# Designing a minibinder for a bacterial ABM domain-containing protein

Target sequence: MRRARQFLSLAAPPVYSRFMTAPVLEIAMLNVRPGQTAEFEAAFAQAGRLIASIPGYRRHELQRCLEDAHKYVLLVWWDTLEAHTVGFRGSAEYGQWRALLHHFYDPFPVVEHFVPVTLPNS

Starting binder, 76 residues: QRSRRSAAEEFEELLRQLDDPDARRQGRQQFRYRERRLGGDPRALRELVRQVRAAMARSTSSEERYRRLARIFGFQ

A model of the two together, with the target as the first chain:
Amino acid sequence: MRRARQFLSLAAPPVYSRFMTAPVLEIAMLNVRPGQTAEFEAAFAQAGRLIASIPGYRRHELQRCLEDAHKYVLLVWWDTLEAHTVGFRGSAEYGQWRALLHHFYDPFPVVEHFVPVTLPNS
Amino acid sequence: QRSRRSAAEEFEELLRQLDDPDARRQGRQQFRYRERRLGGDPRALRELVRQVRAAMARSTSSEERYRRLARIFGFQ
């Protein structure tokens, strides 16, 4: 059954749509070892499917730094902070993510989380 | 043990419970980052090490110790 398409064709997105709450943005700067960027990008294509399977995941982006060809930013949007920090980090998929990706990094990334700010008079 | 060890020295001891050298290196880098954010505050650093020690004591494998460390420090 195409449950999501039925809701889109007849009404607003389903009640449990991942857009019901303000997203939490995970950001990490990734410094990939020189000469390994092609392998890293291939591994990330596989790893992206792992994180995308986690409850509370909304979407992600991997972007290359223009000033440093070995540096990337990873952006991941989550329903809640705990979907990332408890759900993903406690999952079997996190173990596979670590095995695929962590050996590329020097230094290892720092992770921070952000929420939207409502600006006055905007 | 004749003198009180620093939080950093105690943390290094705890990292030896991880089998993976890359995991130990990651832990050192993350501890140094946290130390800078805490302004080197010795009470805050002792509490962090206490939290890590308690989490590792509950663990039965190197992988579980890594996972608990990852949660405390927020590893990628």
């Amino acid at each position: 059954m195409r449950r999501a398409r039925q809701f889109l064709s007849l009404a607003a997105p389903p009640v449990y749509s991942r857009f019901m709450t303000a997203p939490v943005l995970e950001i990490a700067m990734l410094n990939v070892r020189p000469g390994q960027t092609a392998e890293f990008e291939a591994a990330f294509a596989q790893a992206g499917r792992l994180i995308a399977s986690i409850p509370g995941y909304r979407r992600h982006e991997l972007q290359r730094c223009l000033e440093d060809a070995h540096k990337y930013v990873l952006l991941v949007w989550w329903d809640t902070l705990e979907a990332h920090t408890v759900g993903f980090r406690g999952s079997a998929e996190y173990g596979q993510w670590r095995a695929l990706l962590h050996h590329f990094y020097d230094p290892f990334p720092v992770v921070e989380h952000f929420v939207p700010v409502t600006l006055p008079n905007s | 043990q004749r003198s009180r060890r620093s939080a950093a020295e105690e943390f290094e001891e705890l990292l030896r419970q991880l089998d993976d050298p890359d995991a130990r290196r990651q832990g050192r880098q993350q501890f140094r980052y946290r130390e800078r954010r805490l302004g080197g505050d010795p009470r805050a650093l002792r509490e962090l090490v206490r939290q890590v020690r308690a989490a590792m004591a509950r663990s039965t494998s190197s992988e579980e110790r890594y996972r608990r460390l990852a949660r405390i420090f927020g590893f990628q």

Every structure and binding outcome here is a prediction from a modelled interface, not a measurement.

## Binder helices 2, 3 and 4 and the tail

Would the binder substitutions Y33→A, R67→Q and F75→Y disrupt binding?

Prediction: Yes, binding weakens. In the starting design, Y33 on helix 2 rests on target V110 and hydrogen-bonds to target E112. R67 on helix 4 bonds to the backbone of target R89 and S91 and lies against target Y94, while F75 in the tail makes a backbone bond to target R89. The variant has no reliable pose, so the cause is unclear, and the starting design remains the current lead.

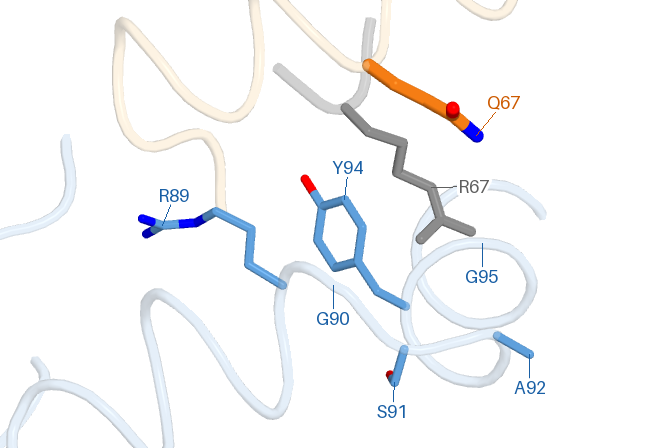
R67→Q near target R89, S91 and Y94, with the old side chain gray, the new one orange and target residues blue. Throughout, dashed lines are the polar contacts of just the one model drawn; the text goes by what most predictions agree on, which may be fewer bonds.

How do Q51→E and F75→Y affect affinity?

Prediction: There is no discernible effect. Position 51, on helix 3, has no lasting target contact as either residue. Y75 keeps the bond to target R89, as suits a contact made through the backbone. Binder R25 loses its salt bridge to target D106 without an evident net cost. Neither substitution is kept.

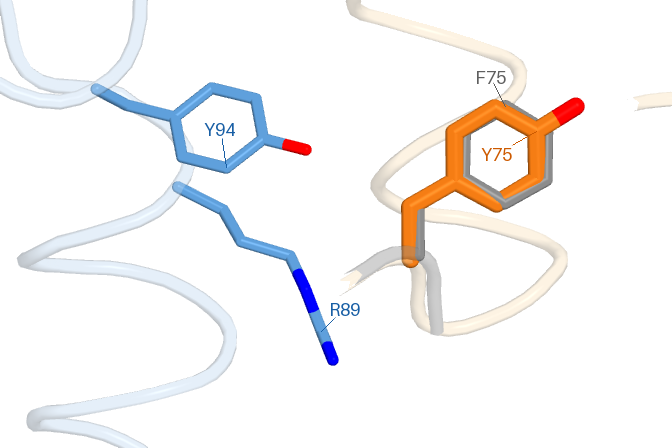
F75→Y beside target R89 and Y94.

Do Q30→S, R67→Q and F75→Y strengthen, weaken or preserve binding?

Prediction: They weaken it. Y75 still bonds to target R89, but Q30 on helix 2 had bonded to the backbone of target P109, and neither S30 nor Q67 holds a stable contact. The shorter side chains may fall short in this pose. The current lead stands.

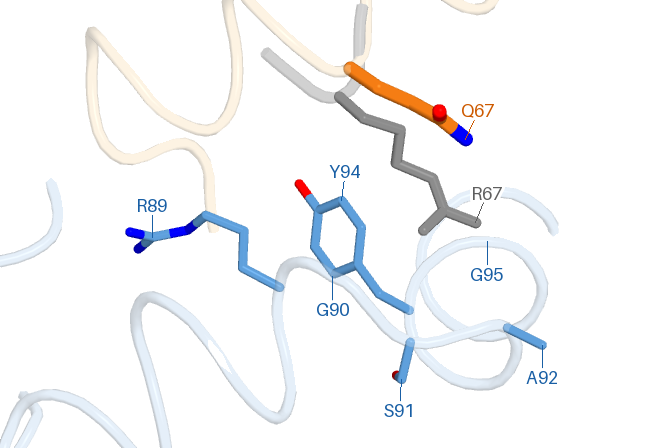
R67→Q beside target R89, S91 and Y94.

Imagine the current lead with Q29→F, R71→Q and Q76→V. How would its affinity compare?

Prediction: It is much lower. Q29 on helix 2 lies against target P107 and bonds to the backbone of target F108, and R71 on helix 4 touches target V86. The terminal Q76 nestles against target W97, P109 and V111, with a backbone bond to target H102. Three contact sites change at once and no dependable pose emerges, so none can be singled out. The design is dropped.

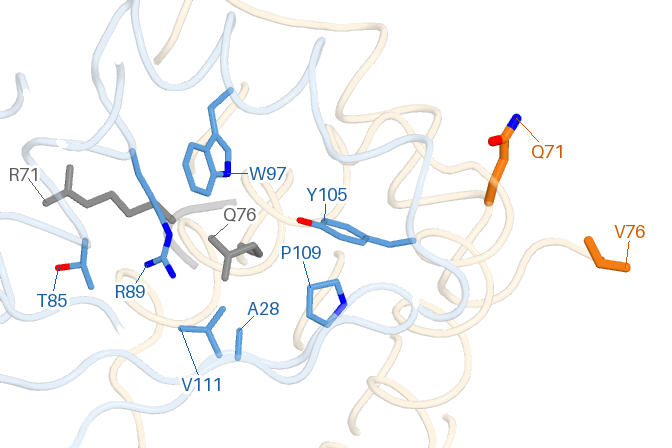
Q76→V and R71→Q, overlaid on the earlier pose, near target R89, W97, P109 and V111.

Does a design with L38→R, R71→Q and Q76→T bind more tightly than the current lead?

Prediction: No, less tightly, and it is set aside. L38 on helix 2 has no regular target contact, while the other two positions do. Threonine, like valine, branches next to the backbone and may fit poorly at 76. However, both designs also carry Q71, and this pose is uncertain too.

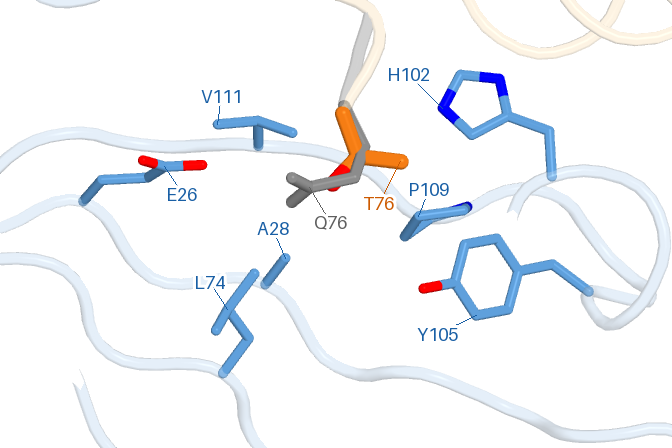
Q76→T near target H102, Y105, P109 and V111.

## The binder residues around target R98

Do Y33→R, Y66→H and R67→A leave affinity intact?

Prediction: No, it drops sharply, and the current lead stays. Y66 on helix 4 lies against target R98, and histidine offers a smaller ring. Alanine cannot make the side-chain hydrogen bonds of R67, and position 33 loses its aromatic face. These are possible costs only, since the placement is unresolved.

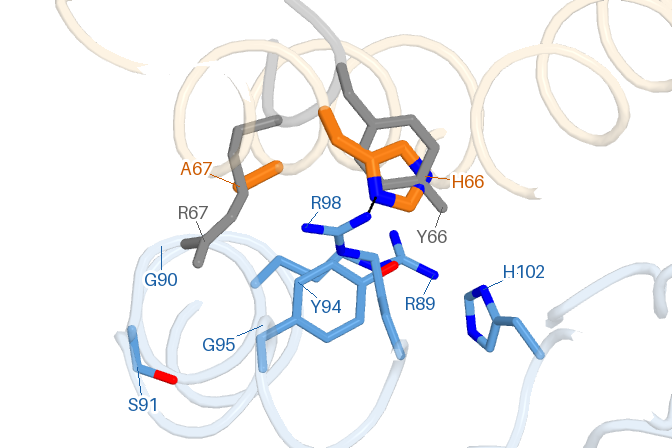
R67→A and Y66→H near target R89, Y94, R98 and H102.

Would D20→I, A23→I and R71→K disrupt binding?

Prediction: Yes, severely. D20, in the loop before helix 2, forms a salt bridge with target R98, which A23 only grazes. Two isoleucines may be poor company for that charge, although the shorter K71 could also matter. The design has no trustworthy pose and is not kept.

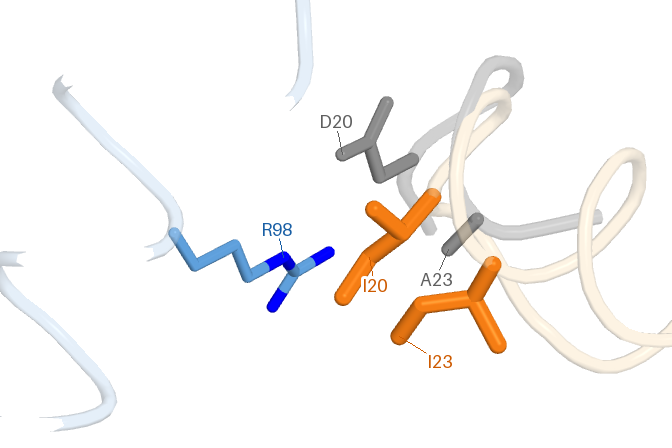
D20→I and A23→I, overlaid on the earlier pose, near target R98.

What is the effect of A23→F and Y66→F on affinity?

Prediction: Affinity decreases greatly, leaving the current lead in place. Both positions border target R98. One gains a bulky ring and the other loses a hydroxyl, so crowding or reduced polarity may be responsible. The modelled complex is too uncertain to say which.

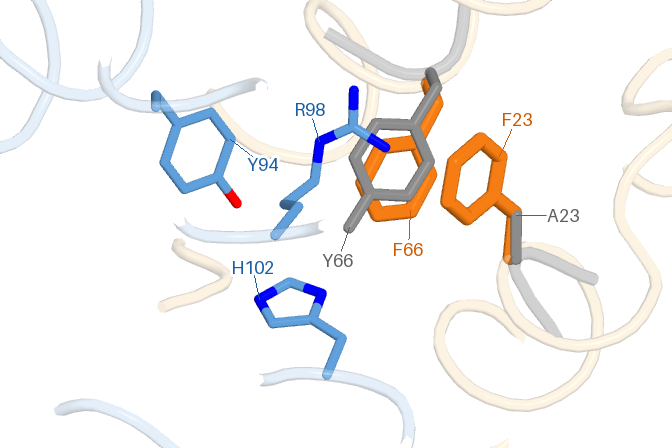
Y66→F and A23→F near target Y94, R98 and H102.

What is your best estimate for D20→T with R25→G: stronger, weaker or unchanged binding?

Prediction: Much weaker, so neither is retained. R25 on helix 2 pairs with target D106 and leans on target F108, despite the like charge of target R33 nearby. The substitutions remove the charges behind two salt bridges, and glycine may loosen the helix. No settled pose is available to check this.

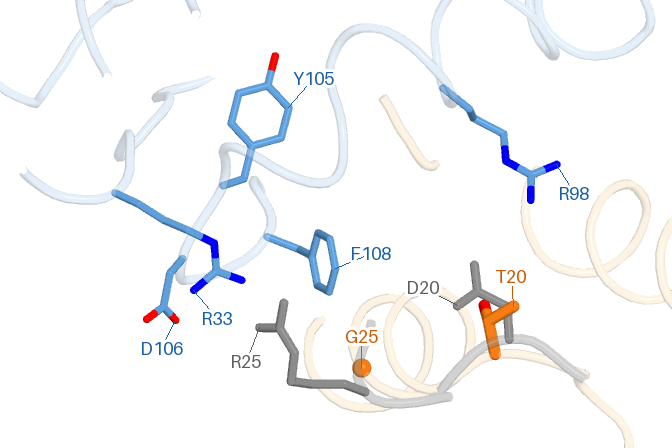
R25→G and D20→T near target R33, R98, D106 and F108.

## Contacts along the two helices and the binder's C-terminus

How would a version differing from the current lead only by Y33→R, A70→L and R71→E compare?

Prediction: Its affinity is far lower. Arginine at 33 could in principle pair with target E112, but no convincing pose appears. A70 on helix 4 just brushes target R89 and Y94, where leucine may lack room, and E71 reverses a charge. The design is discarded.

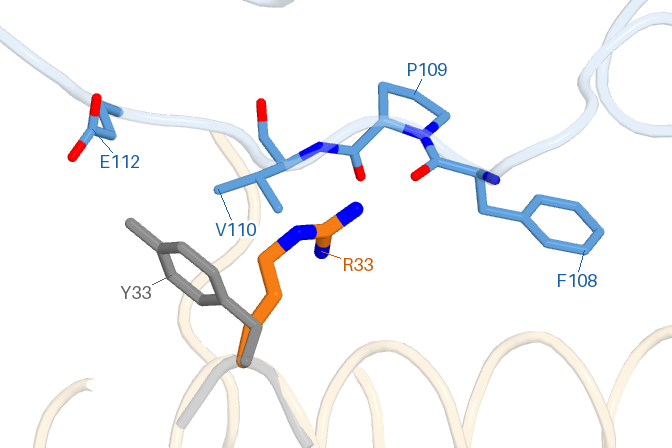
Y33→R, overlaid on the earlier pose, near target V110 and E112.

Does the R25→Y, Y33→H, R71→Y variant bind more tightly?

Prediction: No, far less tightly, and the current lead holds. Aromatic rings replace the arginines beside target D106 and V86, and a smaller ring replaces the tyrosine on target V110. With the docking in doubt, the contacts cannot explain the loss.

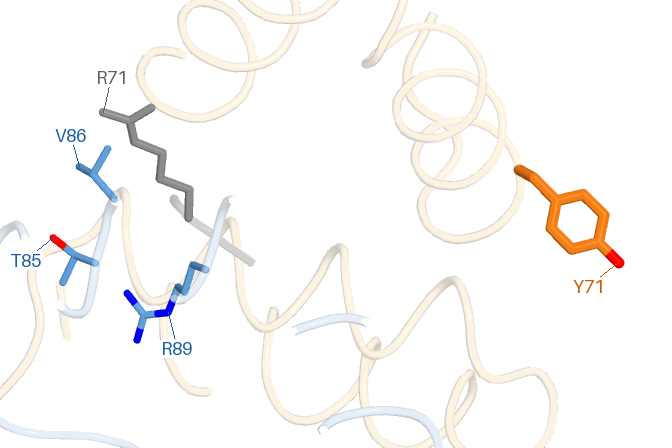
R71→Y, overlaid on the earlier pose, near target T85, V86 and R89.

Does affinity survive F75→L and Q76→N?

Prediction: No, it falls steeply, and both are dropped. Each shrinks a side chain in the tail, which bonds to target R89 and H102. The tail may need more bulk to seat its backbone, though the variant's placement is unreliable.

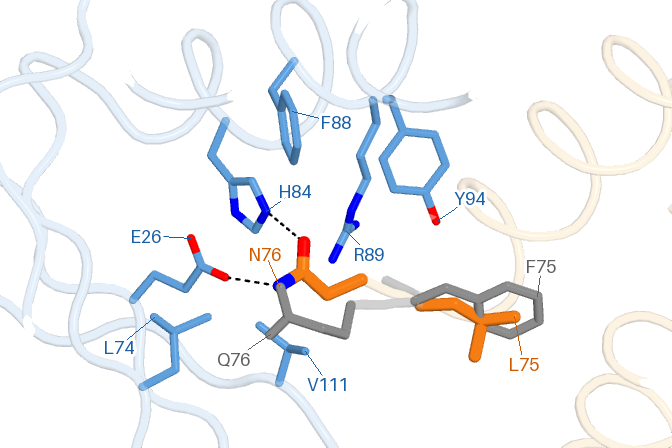
Q76→N and F75→L near target R89, Y94 and V111.

Would D20→N and Y66→R disrupt binding?

Prediction: Yes, strongly. Next to target R98, one substitution removes a negative charge and the other adds a positive one. Repulsion is a reasonable inference, but there is no clear pose to support it. The current lead is unchanged.

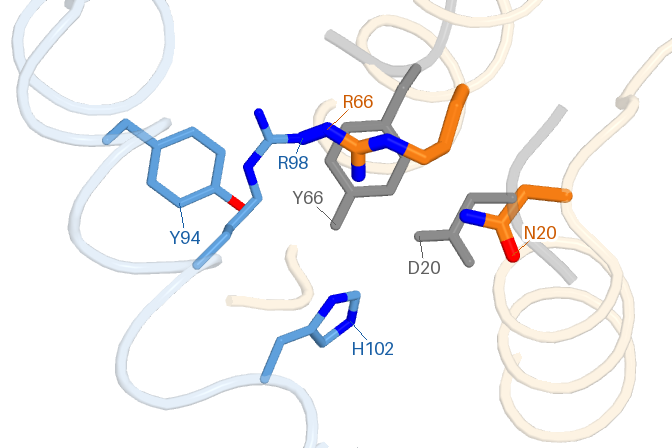
Y66→R and D20→N near target Y94, R98 and H102.

Evaluate the effect of R25→Y and Y33→I on affinity.

Prediction: Affinity decreases markedly, and the pair is not kept. Tyrosine cannot form a salt bridge with target D106, and isoleucine cannot hydrogen-bond to target E112. The complex is poorly defined, so these losses need not be the cause.

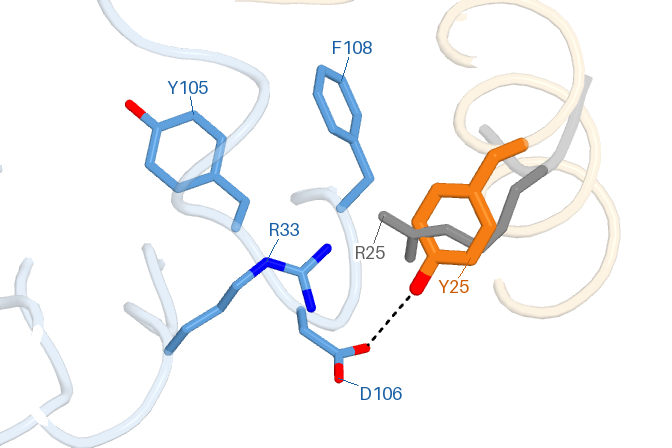
R25→Y near target R33, D106 and F108.

Would you expect A70→H and Q76→S to strengthen, weaken or preserve binding?

Prediction: They weaken it greatly, so the current lead remains. Histidine may crowd target R89 and Y94, while serine offers little surface to target W97, P109 and V111. The model finds no firm arrangement that separates these ideas.

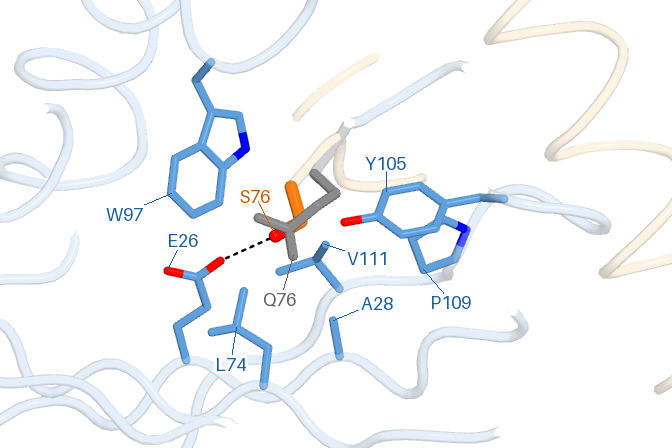
Q76→S near target W97, Y105, P109 and V111.

Picture the current lead with Q29→L, E63→A and R67→K. How does its affinity compare?

Prediction: It is much lower. Leucine has no polar group for the backbone of target F108, alanine removes helix 4's salt bridge from E63 to target R98, and lysine has fewer hydrogen-bond donors than arginine. Any of these could contribute. The pose is indeterminate and the design is passed over.

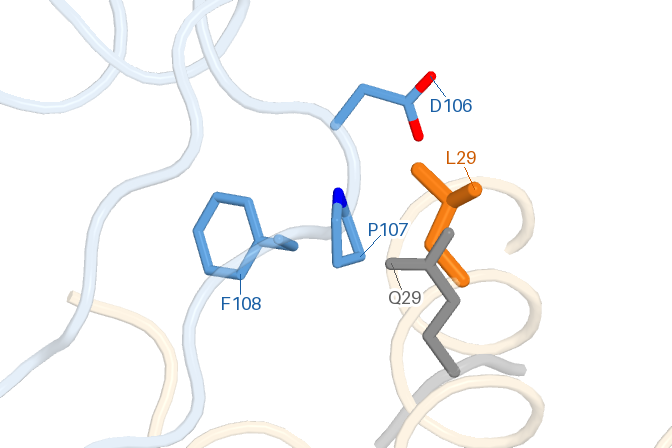
Q29→L near target D106, P107 and F108.

Does a design with Q29→D, F75→Y and Q76→P bind more tightly?

Prediction: Yes, far more tightly, and it becomes the current lead. D29 keeps the bond to the backbone of target F108 and touches both target P107 and F108, despite sitting near the like-charged target D106. Y75 keeps its bond to target R89 and adds contacts with target H102 and F108. P76 leaves target W97 but rests against target H102, Y105, F108, P109 and V111, and its backbone bonds to target Y94 and H102. Proline's rigid, nonpolar ring plausibly suits this largely hydrophobic patch.

Elsewhere, binder D22 gains a salt bridge to target R33, binder Q26 bonds to the backbone of target H102, and binder Q30 meets target F108. Binder D20, R25 and Y33 lose their contacts with target R98, F108 and E112, respectively. Y75 brought no gain in earlier combinations, but none of the three substitutions is isolated here.

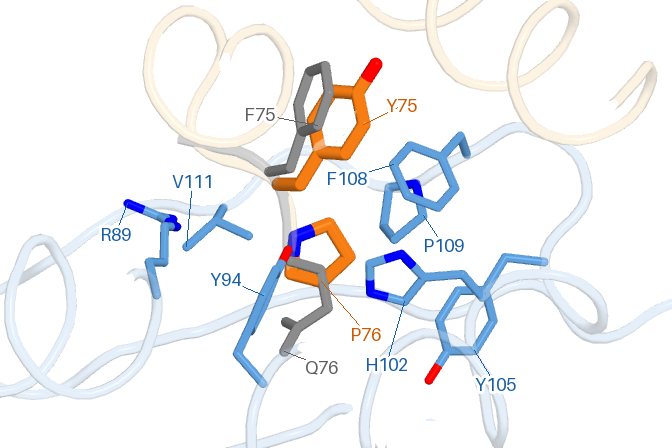
Q76→P and F75→Y among target R89, Y94, H102, Y105, F108, P109 and V111.

Do Q30→S and A44→E leave the new lead's affinity intact?

Prediction: No, affinity actually increases, and both are carried forward. S30 gives up the bond to the backbone of target P109 and only skims target F108. Position 44, on helix 3, stays free of lasting target contacts. The contacts do not explain this gain.

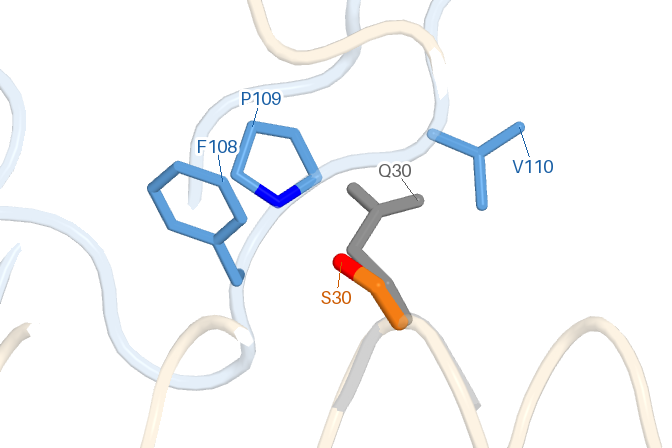
Q30→S near target F108, P109 and V110.

Would Y33→A, R67→Q and R71→I disrupt binding?

Prediction: No, they enhance it, and all three are kept. A33 retains only a faint contact with target V110, and I71 grazes target R89 as R71 did. Q67 drops the bond to target S91, keeps the one to the backbone of target R89, lies against target Y94 and hydrogen-bonds to target R98. Binder Y75 picks up packing on target H102, while binder G74 loses its backbone bond to target R89.

A neutral amide may suit the space between two target arginines, but its share of the gain is unknown. A33 and Q67 both appeared in weaker designs earlier, so their value probably depends on the surrounding sequence.

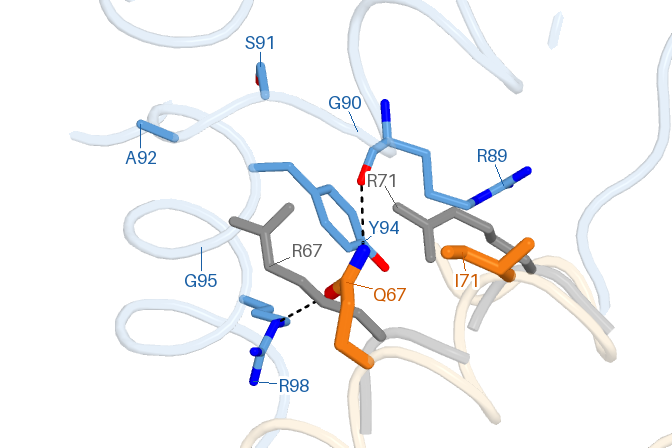
R67→Q and R71→I near target R89, S91, Y94 and R98.

## What this target wants from a binder

The best design carries Q29→D, Q30→S, Y33→A, A44→E, R67→Q, R71→I, F75→Y and Q76→P. It has a confidently modelled interface and is predicted to bind far better than the start.

Final sequence: QRSRRSAAEEFEELLRQLDDPDARRQGRDSFRARERRLGGDPRELRELVRQVRAAMARSTSSEERYQRLAIIFGYP

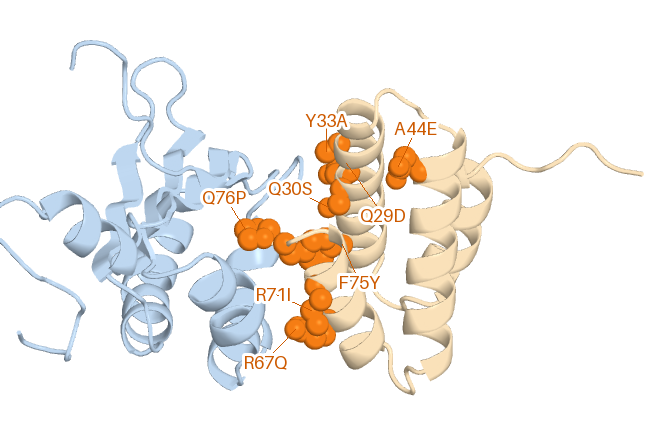
The final complex, with the target pale blue, the binder pale orange and side chains that differ from the start as orange spheres.

The predictions favor a tail with aromatic Y75 against target H102 and F108, and compact P76 against target Y105, F108, P109 and V111. On helix 2, they favor polar Q26 and D29, which bond to the target's backbone and flank target F108. Charged binder residues find opposite charges on the target: D22 with R33, R25 with D106, R37 with E112 and E63 with R98. On helix 4, Y66 and Q67 combine packing with hydrogen bonds around target Y94, R98 and H102, while small A70 rests on target Y94. Small residues suffice at binder positions 30 and 33 once D29, Y75 and P76 are present.

The predictions disfavor bulk at binder positions 23 and 70, hydrophobic residues at 29, replacing R25 or Y66, removing acidic residues near target R98, and valine, threonine, asparagine or serine at 76. These warnings all come from combined substitutions in the starting design, so each is tentative.